The target is an SRPBCC domain-containing protein from bacteria.

Target sequence: MEKLKVTDKRLIKSIFVNREIEYVWHLWSTPEGLQRLLGIDSKIELRPFGAYELYFLPDAEKGLKGSEGCQVLSFIPNEMLSFTWNAPPNMETVRNHEYKTWVVLTFKKIDDKQTLVELIHLGWPEGKLWDEAYDYFDQSWGYVFDRMTKV

Starting binder sequence: MSPEERERLLREYVREMIRAIKRAIERGNYEKAYLLLVLLRIAVKQYRRINGYFDEEEVERLLEAFR

Co-folded model of the target and the binder:
């Protein structure tokens, strides 16, 4: 079915990070930062429609390594980063769909040593397979956010 | 997608993830290895909840190694 009913469903994660805002921005906006946060390689071209590709499986075939084809949507340095997102290879119907969900990360300075980070993953269409992907990301984003407290 | 195809795709994903986890361990990148293992367990548990069974013995063995 090519026509989707996109909902207002929002997957939300929020956490306080005991680091200055520029450091937390760096974690998400650069390959060096993602290496520190997740231990993985990435390709990040910080511009509208630049690459936002995280390589969870660097030795897999091209197109199966991670978030290939995901792109930066918009950003405000130290305040907001938005990008499209996909799904792992076992969720092929969602992963290969022409329509993509997207993420908005926001960063708020609490003080010189603490940043509030919020992730909103949205654009969820109606559908059983989309609900399965939502459930997967509800758990996996939870782990990623817990990881941020240990940087 | 048929149940058979969904199971096949998960088995391929599990195989690739286990290979990547073992390589990360060999290279001393335990942070990456644990990240991948958590993501893999989430995917397998979701499949089991929906379809009732999936052999995860090697996944559990790897988790024990990281305890």
């Amino acid at each position: 079915m090519e026509k989707l009913k996109v909902t207002d469903k929002r997957l939300i994660k929020s956490i306080f990070v005991n680091r200055e805002i520029e450091y937390v921005w760096h974690l998400w906006s650069t390959p060096e930062g993602l290496q520190r946060l997740l231990g993985i390689d990435s390709k990040i071209e910080l511009r509208p429609f630049g690459a936002y590709e995280l390589y969870f499986l660097p030795d897999a075939e091209k197109g199966l390594k991670g978030s290939e084809g995901c792109q930066v949507l918009s950003f405000i340095p130290n305040e907001m980063l938005s990008f499209t997102w996909n799904a792992p290879p076992n969720m092929e119907t969602v992963r290969n769909h022409e329509y993509k969900t997207w993420v908005v990360l926001t960063f708020k300075k609490i003080d010189d040593k603490q940043t509030l980070v919020e992730l909103i993953h949205l654009g969820w269409p109606e559908g059983k397979l989309w609900d399965e992907a939502y459930d997967y990301f509800d758990q996996s984003w939870g782990y990623v956010f817990d990881r941020m407290t240990k940087v | 997608m048929s149940p058979e195809e969904r199971e096949r795709l998960l088995r391929e994903y599990v195989r690739e993830m286990i290979r990547a986890i073992k390589r990360a361990i060999e290279r001393g990148n335990y942070e990456k290895a644990y990240l991948l293992l958590v993501l893999l367990r989430i995917a397998v548990k979701q499949y089991r909840r929906i379809n009732g069974y999936f052999d995860e013995e090697e996944v559990e063995r790897l988790l024990e190694a990281f305890r």

Every structure and effect described here is a computed prediction, with no binding measurements behind it.

## Mutant 1: R23H and K32F

The sequence containing R23H and K32F is predicted to bind far more loosely than the parent sequence, meaning the best design so far. In the parent, R23 on helix 1 forms a salt bridge with target D59, and K32 on helix 2 lies against target G39 and I40. Mostly neutral histidine probably weakens that bridge, but the mutant has no reliable placement, and either change could be responsible.

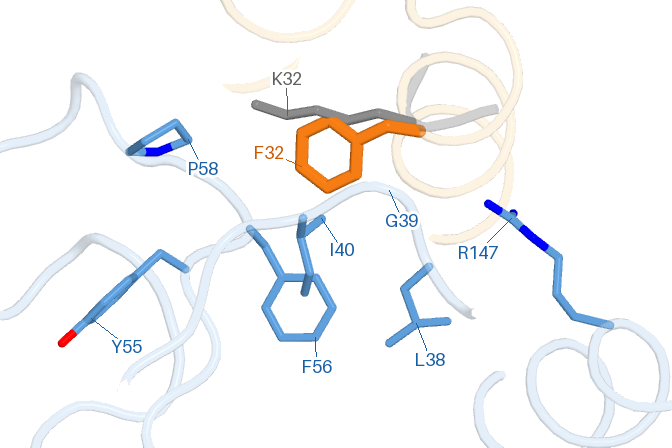
K32F overlaid on the parent's pose near target G39, I40 and F56, with the old side chain gray, the new one orange and target residues blue. Dashes in these pictures mark polar contacts in a single prediction; the text goes by what most predictions agree on, which may be fewer bonds.

## Mutant 2: Y13F

The Y13F variant is a much weaker predicted binder than the parent. Y13, on helix 1, nestles against target loop residues L57, P88, P89 and N90. Removing just its hydroxyl leaves the binding arrangement uncertain, which suggests that the polar tip matters, although no hydrogen bond explains why.

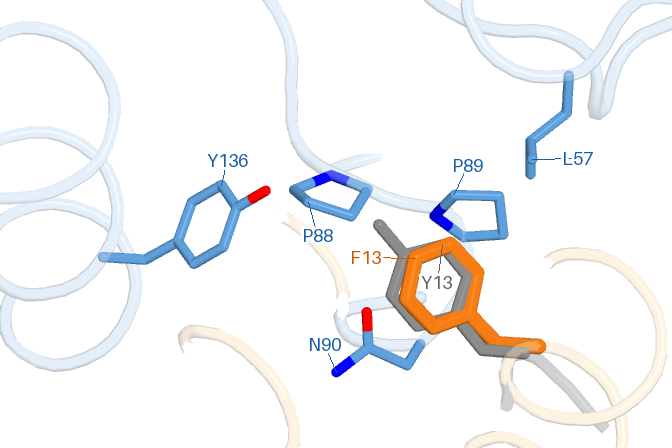
Y13F beside target L57, P88, P89 and N90.

## Mutant 3: L10Y, L36N and I42G

The variant with L10Y, L36N and I42G is likely to bind far less avidly. The parent's L10 touches target N90, its L36 meets F56, and its I42 covers Y136, Q139 and S140. Asparagine and glycine give up nonpolar surface, and glycine may loosen helix 2, but their separate effects are unknown.

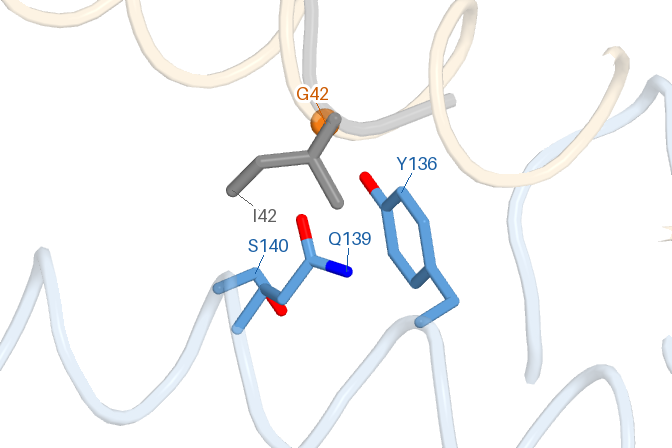
I42G beside target Y136, Q139 and S140.

## Mutant 4: Q46N

Versus the parent, Q46N is predicted to bind better. Q46, on helix 2, hydrogen-bonds to target D135 and the backbone of E132, whereas N46 bonds to target Q139 instead. The shorter amide may reach its partner with less strain. This mutant becomes the parent sequence.

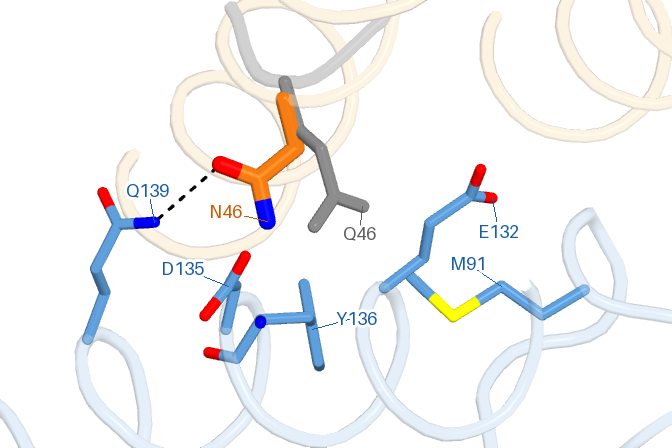
Q46N among target E132, D135 and Q139.

## Mutant 5: R6A, R19K and V38F

The sequence containing R6A, R19K and V38F is expected to bind much more loosely, with no dependable placement. Alanine cannot keep the salt bridge from binder R6 to target E132, and phenylalanine may crowd target Y143, where V38 rests. Binder R19 only grazes target D59 here, though its change cannot be ruled out.

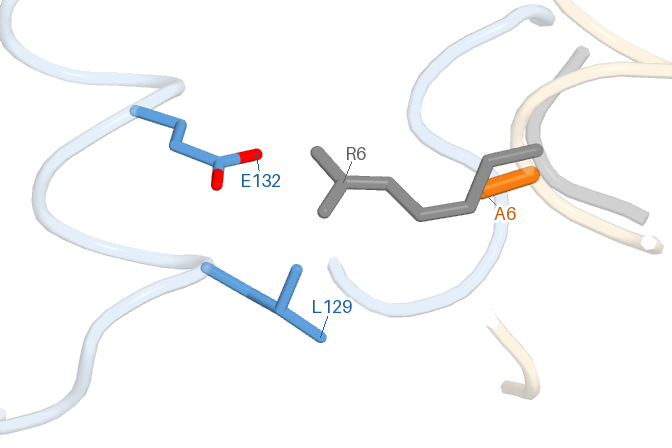
R6A overlaid on the parent's pose near target L129 and E132.

## Mutant 6: E5K, L39E and I50V

The variant with E5K, L39E and I50V is a far weaker predicted binder. Lysine should relieve repulsion between binder E5 and target E92, while valine shortens a side chain touching target E132. Glutamate puts a charge where binder L39 meets target F56 and S140, a plausible but unproven cause.

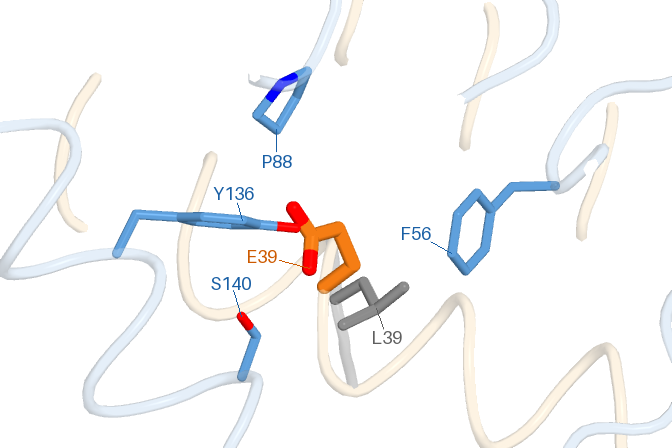
L39E overlaid on the parent's pose near target F56 and S140.

## Mutant 7: L39I

The L39I variant is likely to bind far less avidly, and its position on the target is unresolved. Isoleucine is as nonpolar as leucine but branches closer to the backbone. The contact with target F56 and S140 therefore seems to depend on shape as well as hydrophobicity.

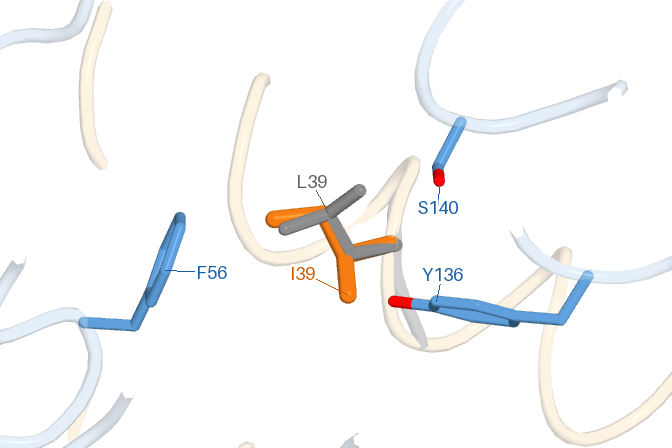
L39I overlaid on the parent's pose near target F56, Y136 and S140.

## Mutant 8: Y34Q and K45M

Together, Y34Q and K45M are predicted to bind better. On helix 2, Y34 leans against target Y143, which Q34 only brushes, and M45 loses lysine's faint contact with target Q139. The salt bridge from binder E31 to target R147 also disappears, so the contacts do not explain the gain. Both changes enter the parent sequence.

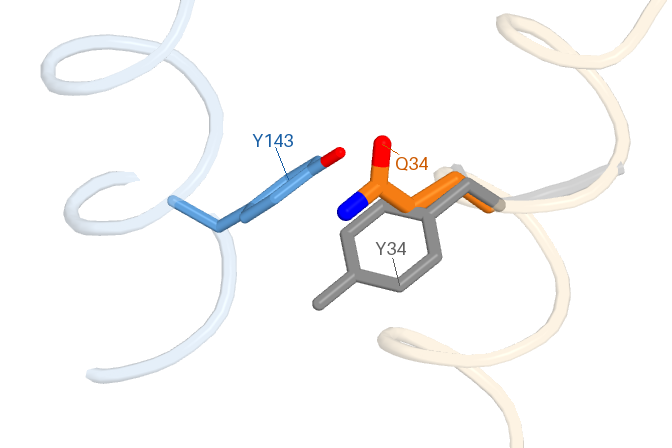
Y34Q beside target Y143.

## Mutant 9: R19N

The sequence containing R19N is predicted to bind far more loosely. In the current parent, R19 on helix 1 hydrogen-bonds to the backbone of target D59, while N19 makes no lasting contact. Lost reach, or lost positive charge near the acidic loop residue, may contribute.

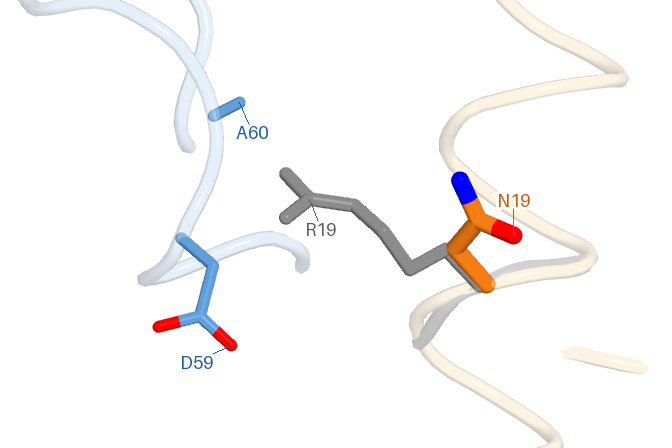
R19N near target D59 and A60.

## Mutant 10: Q34R

The Q34R variant is a weaker predicted binder than the parent. Both side chains only skim target Y143, and binder E31 even regains its salt bridge with target R147. The contacts leave the decline unexplained, but show that an extra salt bridge need not signal an improvement.

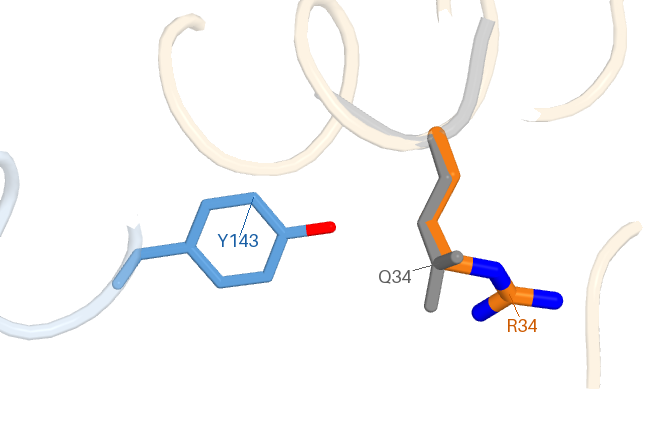
Q34R beside target Y143.

## Mutant 11: M1L and L10P

The variant with M1L and L10P is likely to bind much less avidly. Binder position 1 loses its light touch on target E92 and T93, and position 10 leaves N90. Binder R6 and R19 also lose their bonds to target E132 and D59. Proline may distort helix 1, which would fit such widespread losses.

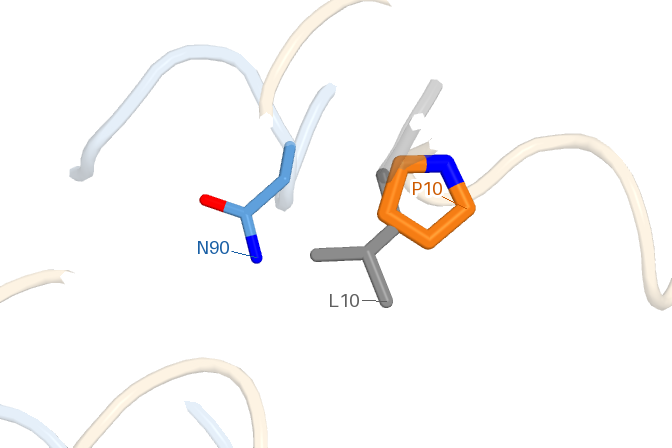
L10P near target N90.

## Mutant 12: Y13F, L35V and L39M

Versus the parent, Y13F with L35V and L39M is expected to bind far worse. Valine shortens binder L35, which sits against target L38, F56 and Y143, and methionine reshapes the neighboring contact with F56 and S140. Y13F alone was already very costly, so this says little about the other two changes.

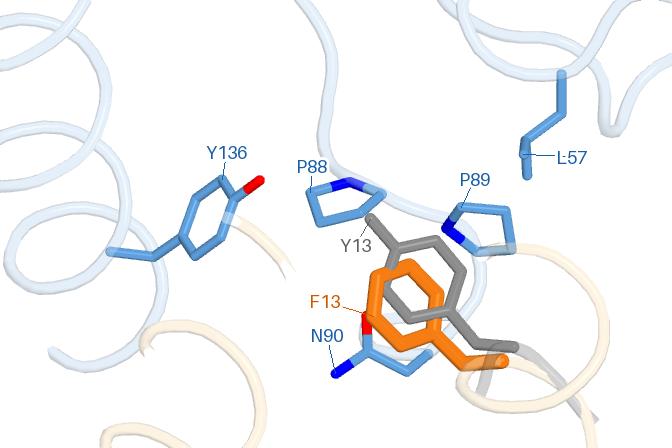
Y13F overlaid on the parent's pose near target L57, P88, P89 and N90.

## Mutant 13: L36Y

The sequence containing L36Y is predicted to bind far more loosely, without settling into a credible arrangement. Binder L36 rests against target F56. Since both the bulkier tyrosine and the earlier mutant containing asparagine fare poorly, this spot may need a medium-sized nonpolar side chain.

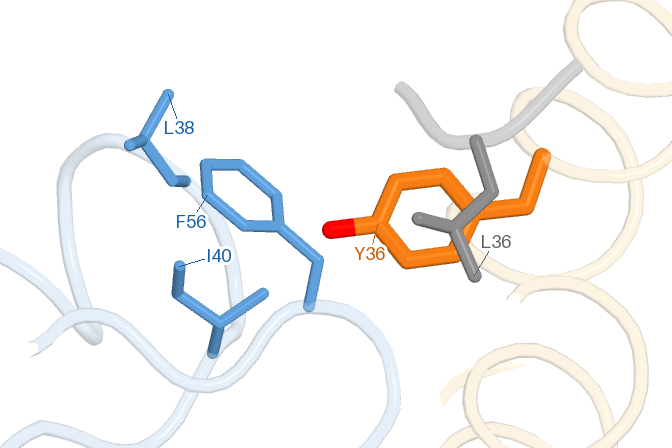
L36Y overlaid on the parent's pose near target L38, I40 and F56.

## Mutant 14: E16R, R23K and E31P

The variant with E16R, R23K and E31P is a stronger predicted binder. On helix 1, R16 lies against target L57, which E16 only grazed, and K23 keeps the salt bridge to target D59. P31 retains the backbone hydrogen bond to target R147 and sits near the start of helix 2, where proline is often tolerated. Binder R19 loses its hydrogen bond to target D59, so that bond appears dispensable here. No change can be credited alone, and all three enter the parent sequence.

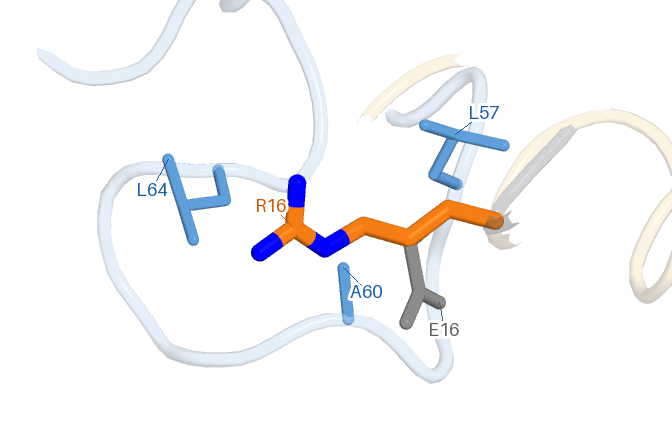
E16R beside target L57, A60 and L64.

## Mutant 15: A43S

The A43S variant is likely to bind about as well as the parent. At this helix 2 position, both small side chains make only light contact with target N90 and Y136, and the hydroxyl adds no apparent interaction. The parent keeps alanine.

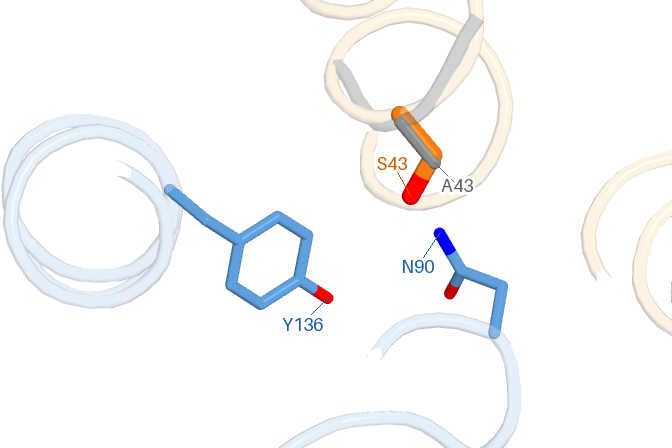
A43S near target N90 and Y136.

## Mutant 16: Y13V, P31F and N46I

Versus the parent, Y13V with P31F and N46I is predicted to bind far worse, with no trustworthy placement. Valine removes the ring that meets target L57 and P88 to N90, phenylalanine adds bulk near target R147, and isoleucine cannot make asparagine's hydrogen bond to target Q139. Any of these could contribute.

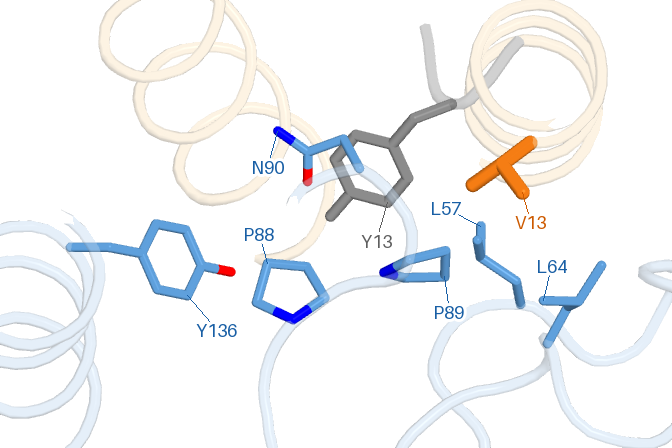
Y13V beside target L57, P88, P89 and N90.

## The final design

The best design is mutant 14, which carries E16R, R23K, E31P, Y34Q, K45M and Q46N. Its interface is modelled with confidence, and it is predicted to bind far better than the starting binder.

Final sequence: MSPEERERLLREYVRRMIRAIKKAIERGNYPKAQLLLVLLRIAVMNYRRINGYFDEEEVERLLEAFR

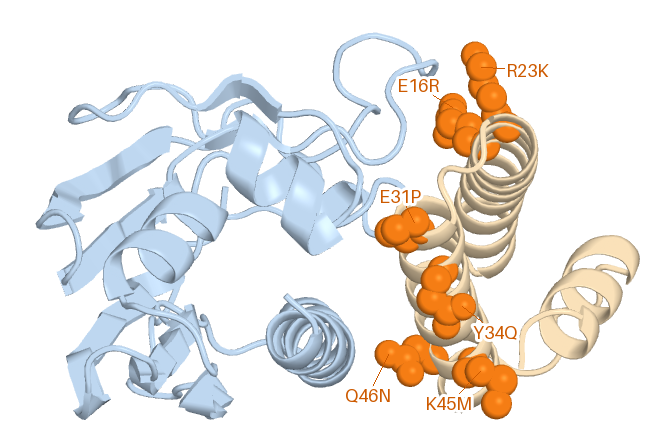
The whole final complex, with the target pale blue, the binder pale orange and the side chains that differ from the start as orange spheres.

## What this target wants

The predictions favor a nonpolar face on binder helix 2, with L35, L36 and L39 around target F56, V38 against Y143, and I42 against Y136, Q139 and S140. On helix 1, they favor Y13, hydroxyl included, against target L57 and P88 to N90. Single changes give the clearest support for keeping binder Y13, R19, L36 and L39, and for a short amide at position 46, facing target Q139.

Around this core, the favored design pairs binder R6, K23 and R49 with the target's acidic E132, D59 and D135. Binder position 34 does better with glutamine than arginine, and position 43 accepts alanine or serine. The predictions argue against isoleucine at binder position 39, tyrosine at 36 and, less directly, charged or polar residues in the core or proline within helix 1.